Nanobody variants against a bacterial methyltransferase domain protein

The target is a bacterial methylated-DNA-[protein]-cysteine S-methyltransferase DNA binding domain-containing protein.

Target sequence: MTETTQRIIEQILAVPKGKVSTYRDIAARAGLPNGARQTVMVLHSMSEKYSLPWYRIIRSNGTIALEGEGRELQISLLRTEGVKVSRQGRIDLNKYLVKN

Starting nanobody, numbered sequentially along the chain: QVQLQESGGGLVQAGESLRLSCAASGGIPNAPAMGWFRQAPGKEREFVASIERNGEKPYAMDFVKGRFTISRDNSKNTLYLQMNSLKPEDTAVYYCAAFGLTLRGSALGVEFYWGQGTQVTVSS

Predicted starting complex, target first:
């Protein structure tokens, strides 16, 4: 496992219950300022092994990237943690975005 | 071929309990989570509860919190939903699912494997 992959895993795990982060912010904190795609790849390949809170990672504009029933599942999981998600699938980043 | 078979549904009176079971067979791939969903007539299928492969991190929606308990027995590849204090609004077909992350092009998605469903009817 590369150093960059390990850093991305650590940043995802650092997102606490009831908060969110973005694909871009995770990668940037891991040393990849334009690495949103790398965050997606790590979530896909490593979430089971490391029990990553994949549902806490959203788009930079405060919306859910997943579609269909997967989108509804992500919204449901966020709501079990007390994160409010609007009917349009929008999350108030001022309230829920994790701060460094 | 992945197969999920629910059982334990039925007709009960409000306030009573039911225990649903979901037997998994056919070589379920490395699905990280299993869960229960339900669909009432004329409504979209909705998430009820899930639990990770290792039996940790149970999730449950507020509308069932304190009444439903999800668990799994990995030695039998079986998922359970203990439903207590049932209400008429719990009437639905309950589906077992196994699910995990997938890629849809460059985006993250969820792949689902569904059971056939078991009817739960709660009379007032």

All structures and outcomes here are computed, not measured, with each effect judged by comparing predicted interfaces.

Problem: Should Leu103Thr, in the binder's CDR3, be avoided?

Solution: Yes, predicted binding drops, so the starting design remains the template, the best design so far and the basis for the next variant. Leu103 rests against the target's Met41 and His44, while threonine reaches only His44. The binder's Tyr59 also stops packing against target Tyr55, and its Val110 trades target Leu73 for Leu66. A small, polar side chain probably covers this helical surface too poorly.

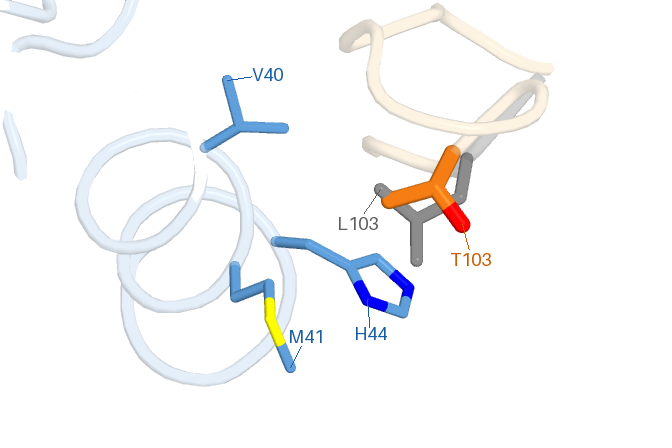
Leu103Thr beside target Val40, Met41 and His44, with the old side chain gray, the new one orange and the target's residues blue. Throughout, dashed lines are the polar contacts of just the one model drawn; the description keeps to bonds found in a majority of the models.

Problem: Which direction does binding move with Gly55Ser, in CDR2?

Solution: Upward, in the prediction, and this variant becomes the template. Glycine has no steady contact with the target, and serine only grazes its Ser51. Nearby, however, binder Asn54 gains a hydrogen bond to the backbone of target Glu48, and binder Lys57 gains a salt bridge with target Glu81. Replacing a flexible glycine may settle the loop into a shape that presents its neighbors better.

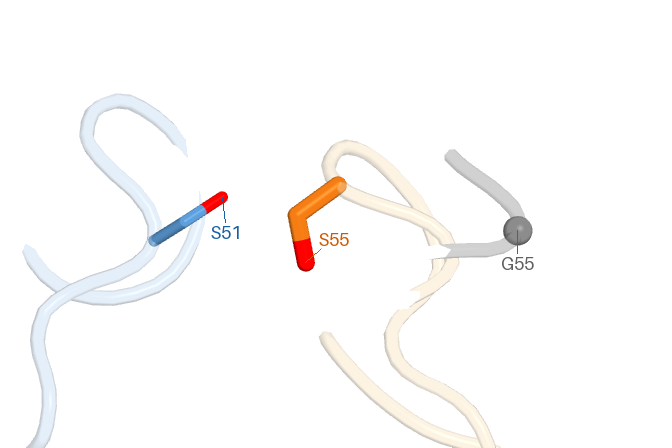
Gly55Ser near target Ser51, with the old binder laid onto the new pose.

Problem: Would ordering Ser55Thr, at the same CDR2 position, give me a better binder than I have now?

Solution: No, an equivalent binder is predicted, and the template keeps serine. Threonine brushes target Ser51 just as serine does. The salt bridge from binder Lys57 to target Glu81 disappears at no clear cost, which suggests that it is not the main source of serine's advantage over glycine.

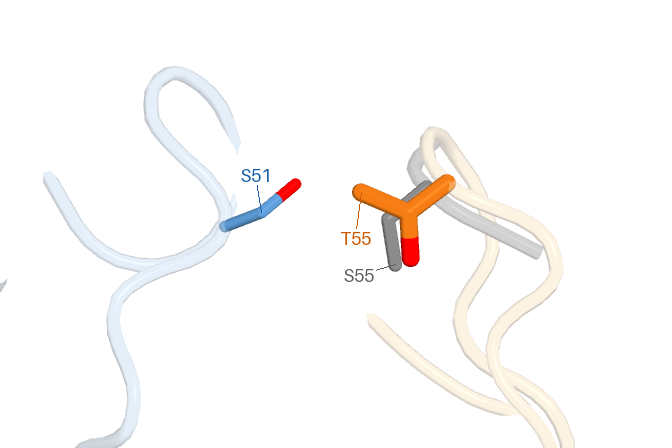
Ser55Thr near target Ser51.

Problem: Would the binder bind better or worse after Pro32Leu, in CDR1?

Solution: Better, according to the prediction, so Leu32 joins Ser55 in the template. Proline lies against target Glu48 alone, whereas leucine keeps that contact and extends to target Trp54. Binder Asn54 also adds a second hydrogen bond to Glu48. The longer hydrophobic side chain plausibly helps by covering more of the tryptophan, which the binder's Leu101 and Val110 already touch.

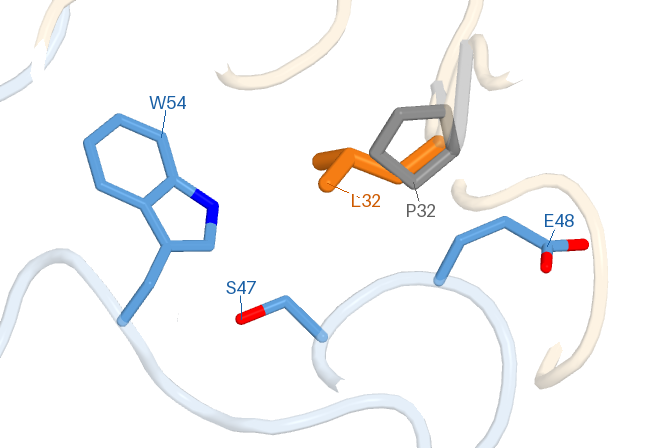
Pro32Leu with target Ser47, Glu48 and Trp54.

Problem: Should Leu103Tyr, in CDR3, be avoided?

Solution: Not necessarily; it is predicted to be neutral, and the template is unchanged. Tyrosine keeps leucine's contact with target His44 but gives up Met41. Threonine does the same and fares worse, so losing Met41 is unlikely to explain that result alone. A large ring may cover enough surface to compensate where a short side chain cannot.

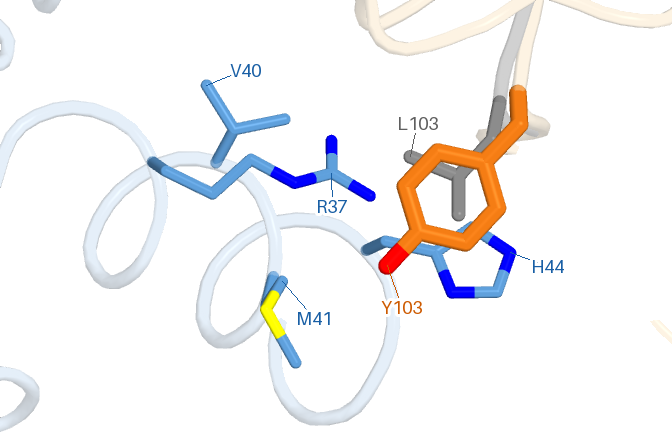
Leu103Tyr with target Arg37, Val40, Met41 and His44.

Problem: Which direction does binding move with Ala107Arg, in CDR3?

Solution: Nowhere; predicted binding stays flat, and the template keeps alanine. Ala107 only skims target Val40. Arginine forms a salt bridge with target Glu67, but it also brings its positive charge close to target Arg59. The attraction and repulsion may roughly cancel.

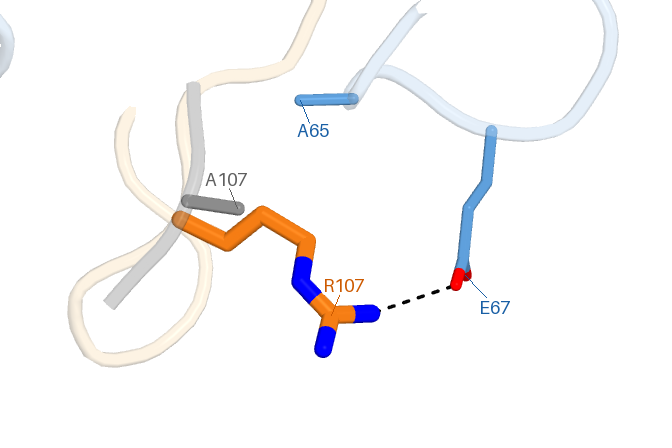
Ala107Arg near target Ala65 and Glu67.

Problem: Would ordering Tyr59Leu, in CDR2, give me a better binder than I have now?

Solution: No, the two are expected to be equivalent, so the template stands. The binder's Tyr59 hydrogen-bonds to target Tyr55 and packs against both that residue and Leu77. Leucine cannot make the hydrogen bond and has only glancing contact with target Tyr55, Leu77 and Thr80. Tyrosine's contacts look useful, yet they seem to be dispensable.

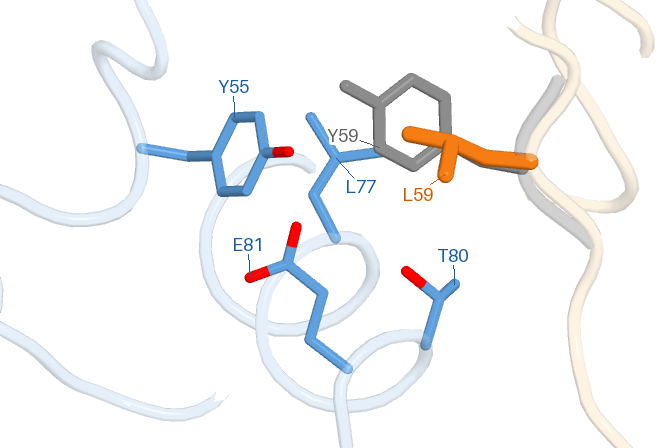
Tyr59Leu with target Tyr55, Leu77, Thr80 and Glu81.

Problem: Would the binder bind better or worse after Tyr59Ile, at that same position?

Solution: Neither, it should be similar in the prediction, and Tyr59 stays in the template. Isoleucine leaves target Tyr55 and nestles against Leu77 and Thr80, while binder Lys57 loses its salt bridge with target Glu81. This site appears to accept several sizable hydrophobic side chains, and the salt bridge again looks optional.

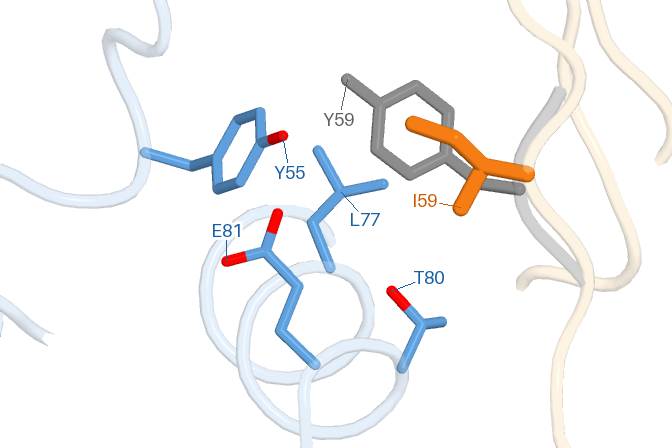
Tyr59Ile with target Tyr55, Leu77, Thr80 and Glu81.

Problem: Should Phe112Trp, in CDR3, be avoided?

Solution: Yes, predicted binding drops sharply, and the template keeps phenylalanine. Phe112 lies against Glu69, Gly70 and Leu73 on a target helix, where glycine's lack of a side chain lets a flat ring come close. Tryptophan retains only Glu69, and the binder's Val110 loses target Trp54. The larger ring system probably cannot fit the same space and disturbs the packing next door.

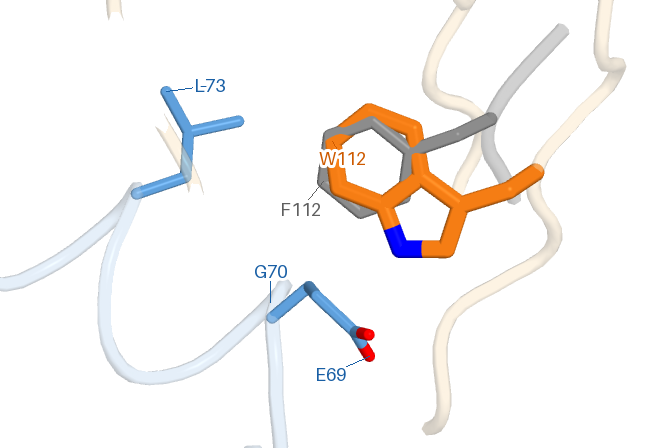
Phe112Trp against target Glu69, Gly70 and Leu73.

Problem: Which direction does binding move with Phe99Gly, in CDR3?

Solution: Downward by a large margin in the prediction, so the template is retained. Phe99 presses on target Leu73, and glycine makes no lasting contact. The binder's framework residue Phe47 loses target Leu73 and Leu77, and its Asn54 loses the hydrogen bond to the backbone of target Glu48.

New contacts appear from binder Ala33, Phe37 and Ser50 to target Leu73, Glu69 and Ser76 respectively, the last a hydrogen bond. Removing the ring likely leaves a hole in the hydrophobic center, and the interface shifts without making up the loss.

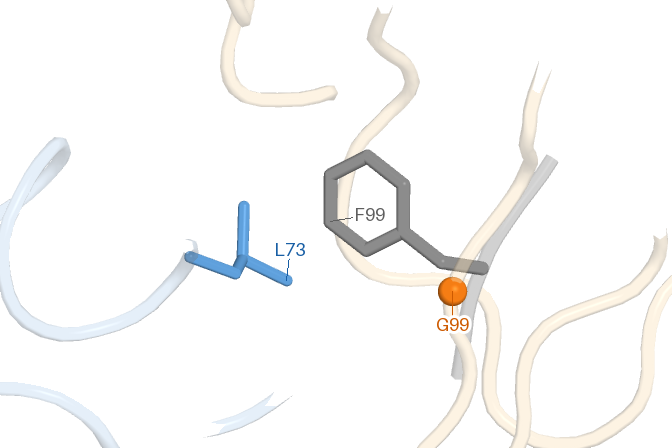
Phe99Gly beside target Leu73.

Problem: Would ordering Gly109Val, in CDR3, give me a better binder than I have now?

Solution: No, it is computed to be an equivalent binder, and the template keeps glycine. Gly109 lightly touches Leu66 in a target loop, while valine finds no consistent partner. Binder Val110 also loses target Leu73, without an evident penalty. Extra hydrophobic bulk seems to offer little when it does not meet the target.

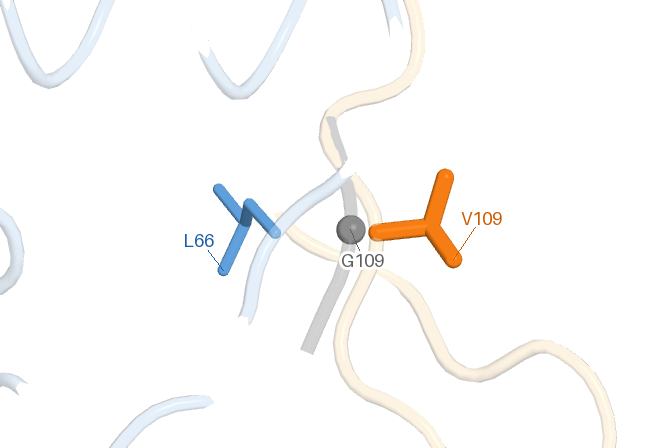
Gly109Val near target Leu66.

Problem: Would the binder bind better or worse after Leu108Thr, in CDR3?

Solution: Worse, going by the prediction, so Leu108 stays in the template. Leucine sits among the target's Val40, Leu43, His44 and Leu66, a largely hydrophobic patch between a helix and a loop. Threonine holds on to Leu66 alone, and binder Val110 loses target Leu73. Since that second loss is tolerated in Gly109Val, the likelier cause is that threonine is too short and polar to fill the patch.

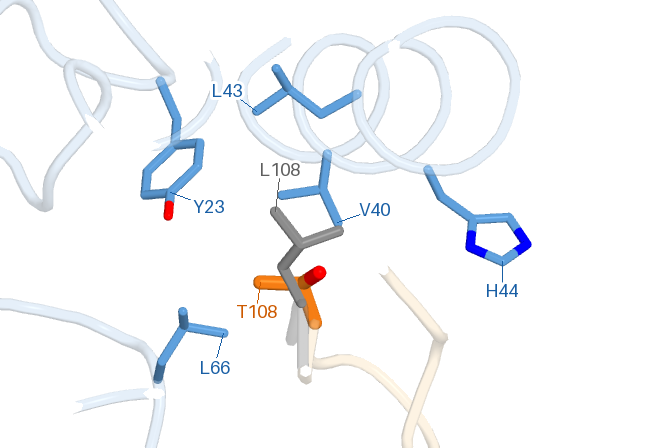
Leu108Thr with target Tyr23, Val40, Leu43, His44 and Leu66.

Problem: Should Phe112Arg, in CDR3, be avoided?

Solution: Yes, predicted binding falls steeply, and the template is unchanged. Arginine packs against target Glu69 and forms a salt bridge with it, but gives up phenylalanine's contacts with Gly70 and Leu73.

The interface rearranges much as it does with Phe99Gly. Binder Phe47 leaves target Leu73 and Leu77, and binder Asn54 loses its bond to the backbone of target Glu48. Meanwhile binder Ala33 meets target Leu73, binder Phe37 meets target Glu69, and binder Asn30 makes a backbone hydrogen bond with target Glu48. A complementary charge apparently cannot replace a well-seated ring.

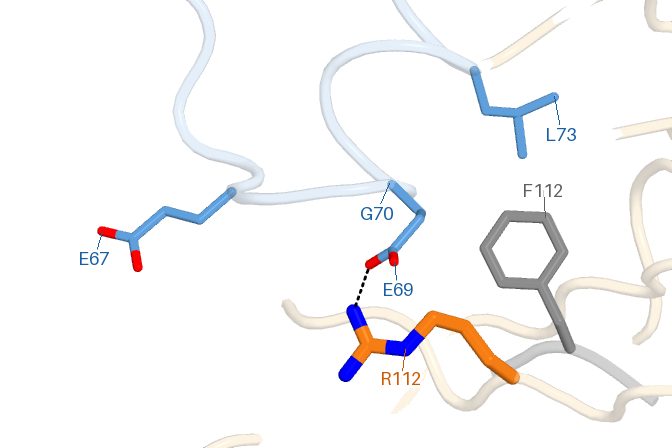
Phe112Arg with target Glu67, Glu69, Gly70 and Leu73.

Problem: Which direction does binding move with Ser106Glu, in CDR3?

Solution: Nowhere; it stays level in the prediction, and the template keeps serine. Ser106 grazes target Val40, and glutamate grazes both Val40 and Arg37. The opposite charges form no salt bridge, so this position probably lies too far out on the rim to contribute much.

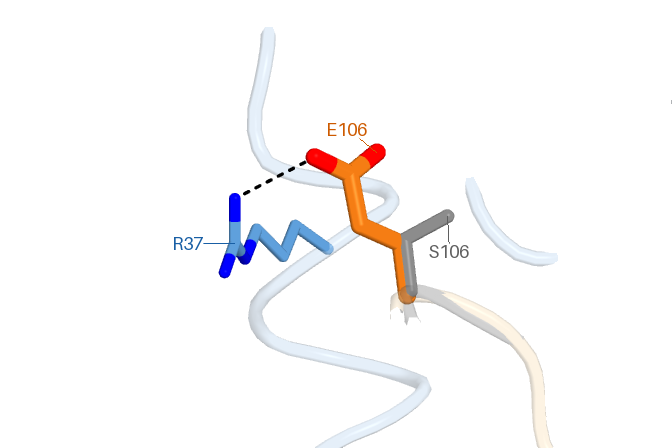
Ser106Glu near target Arg37.

Problem: Would ordering Phe112Tyr, in CDR3, give me a better binder than I have now?

Solution: No, a much worse binder is predicted, and Phe112 remains in the template. Tyrosine adds just a hydroxyl group and hydrogen-bonds to the backbone of target Glu67, Glu69 and Gly70. Yet it packs only against Glu69, and binder Val110 loses target Trp54. All three replacements here lose the packing on target Gly70 and Leu73, which suggests that this close fit matters more than added polar bonds.

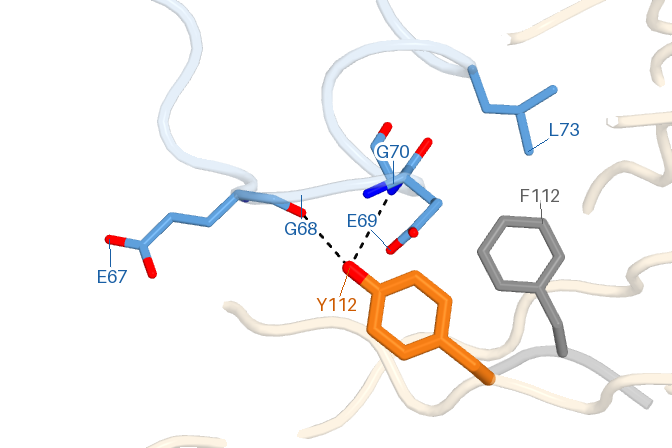
Phe112Tyr with target Glu67, Gly68, Glu69, Gly70 and Leu73.

Problem: Would the binder bind better or worse after Leu103Ile, in CDR3?

Solution: Neither, predicted binding is similar, and the template keeps leucine. Isoleucine contacts target Met41 and His44 just as leucine does. It branches near the backbone like threonine, so threonine's poorer showing more likely reflects its size and polarity than its branching.

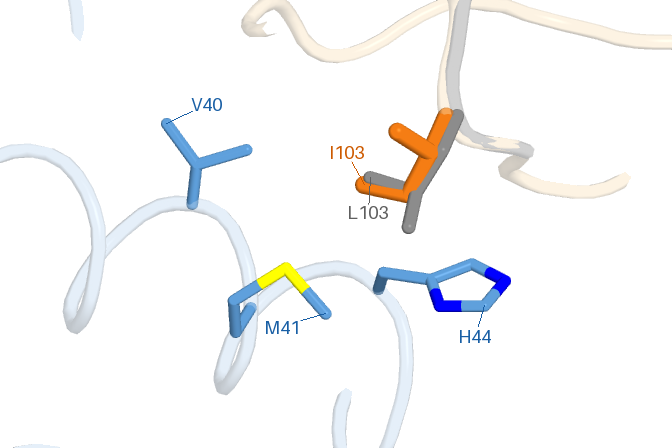
Leu103Ile beside target Val40, Met41 and His44.

The best design overall is Pro32Leu+Gly55Ser, which has a confidently modelled interface and is predicted to bind better than the starting nanobody.

Final sequence: QVQLQESGGGLVQAGESLRLSCAASGGIPNALAMGWFRQAPGKEREFVASIERNSEKPYAMDFVKGRFTISRDNSKNTLYLQMNSLKPEDTAVYYCAAFGLTLRGSALGVEFYWGQGTQVTVSS

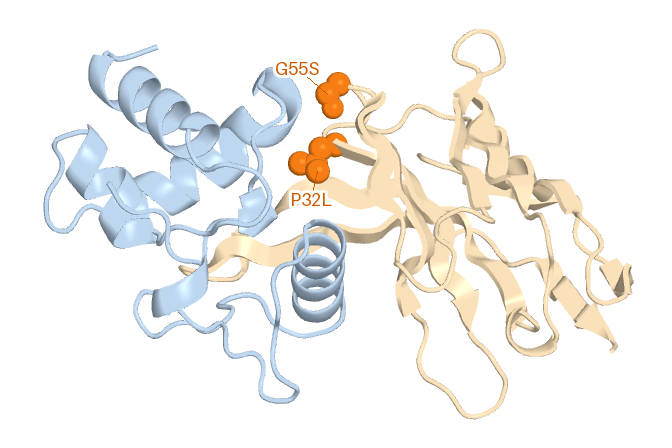
The whole final complex, with the target pale blue, the binder pale orange and the side chains that differ from the start shown as orange spheres.

Against this target, the predictions favor close hydrophobic packing around its Leu73 and Trp54. On the binder, that means phenylalanine at 112 and a ring such as phenylalanine at 99, both meeting Leu73, and leucine at 32 to reach Trp54. Binder Phe37, Phe47, Leu101 and Val110 complete this surface, though no variant tests them. Leucine is also favored at binder position 108, for the patch formed by target Val40, Leu43, His44 and Leu66.

Elsewhere on the binder, the predictions favor serine or threonine over glycine at 55, with neighboring Asn54 hydrogen-bonding to target Glu48. Position 103 accepts leucine, isoleucine or tyrosine, and position 59 accepts the same three. The changes tried at 106, 107 and 109 make little difference.

The predictions argue against shrinking 103 or 108 to threonine, and most strongly against stripping the side chain from 99 or replacing Phe112 with tryptophan, arginine or tyrosine, even when the replacement brings a salt bridge or hydrogen bonds.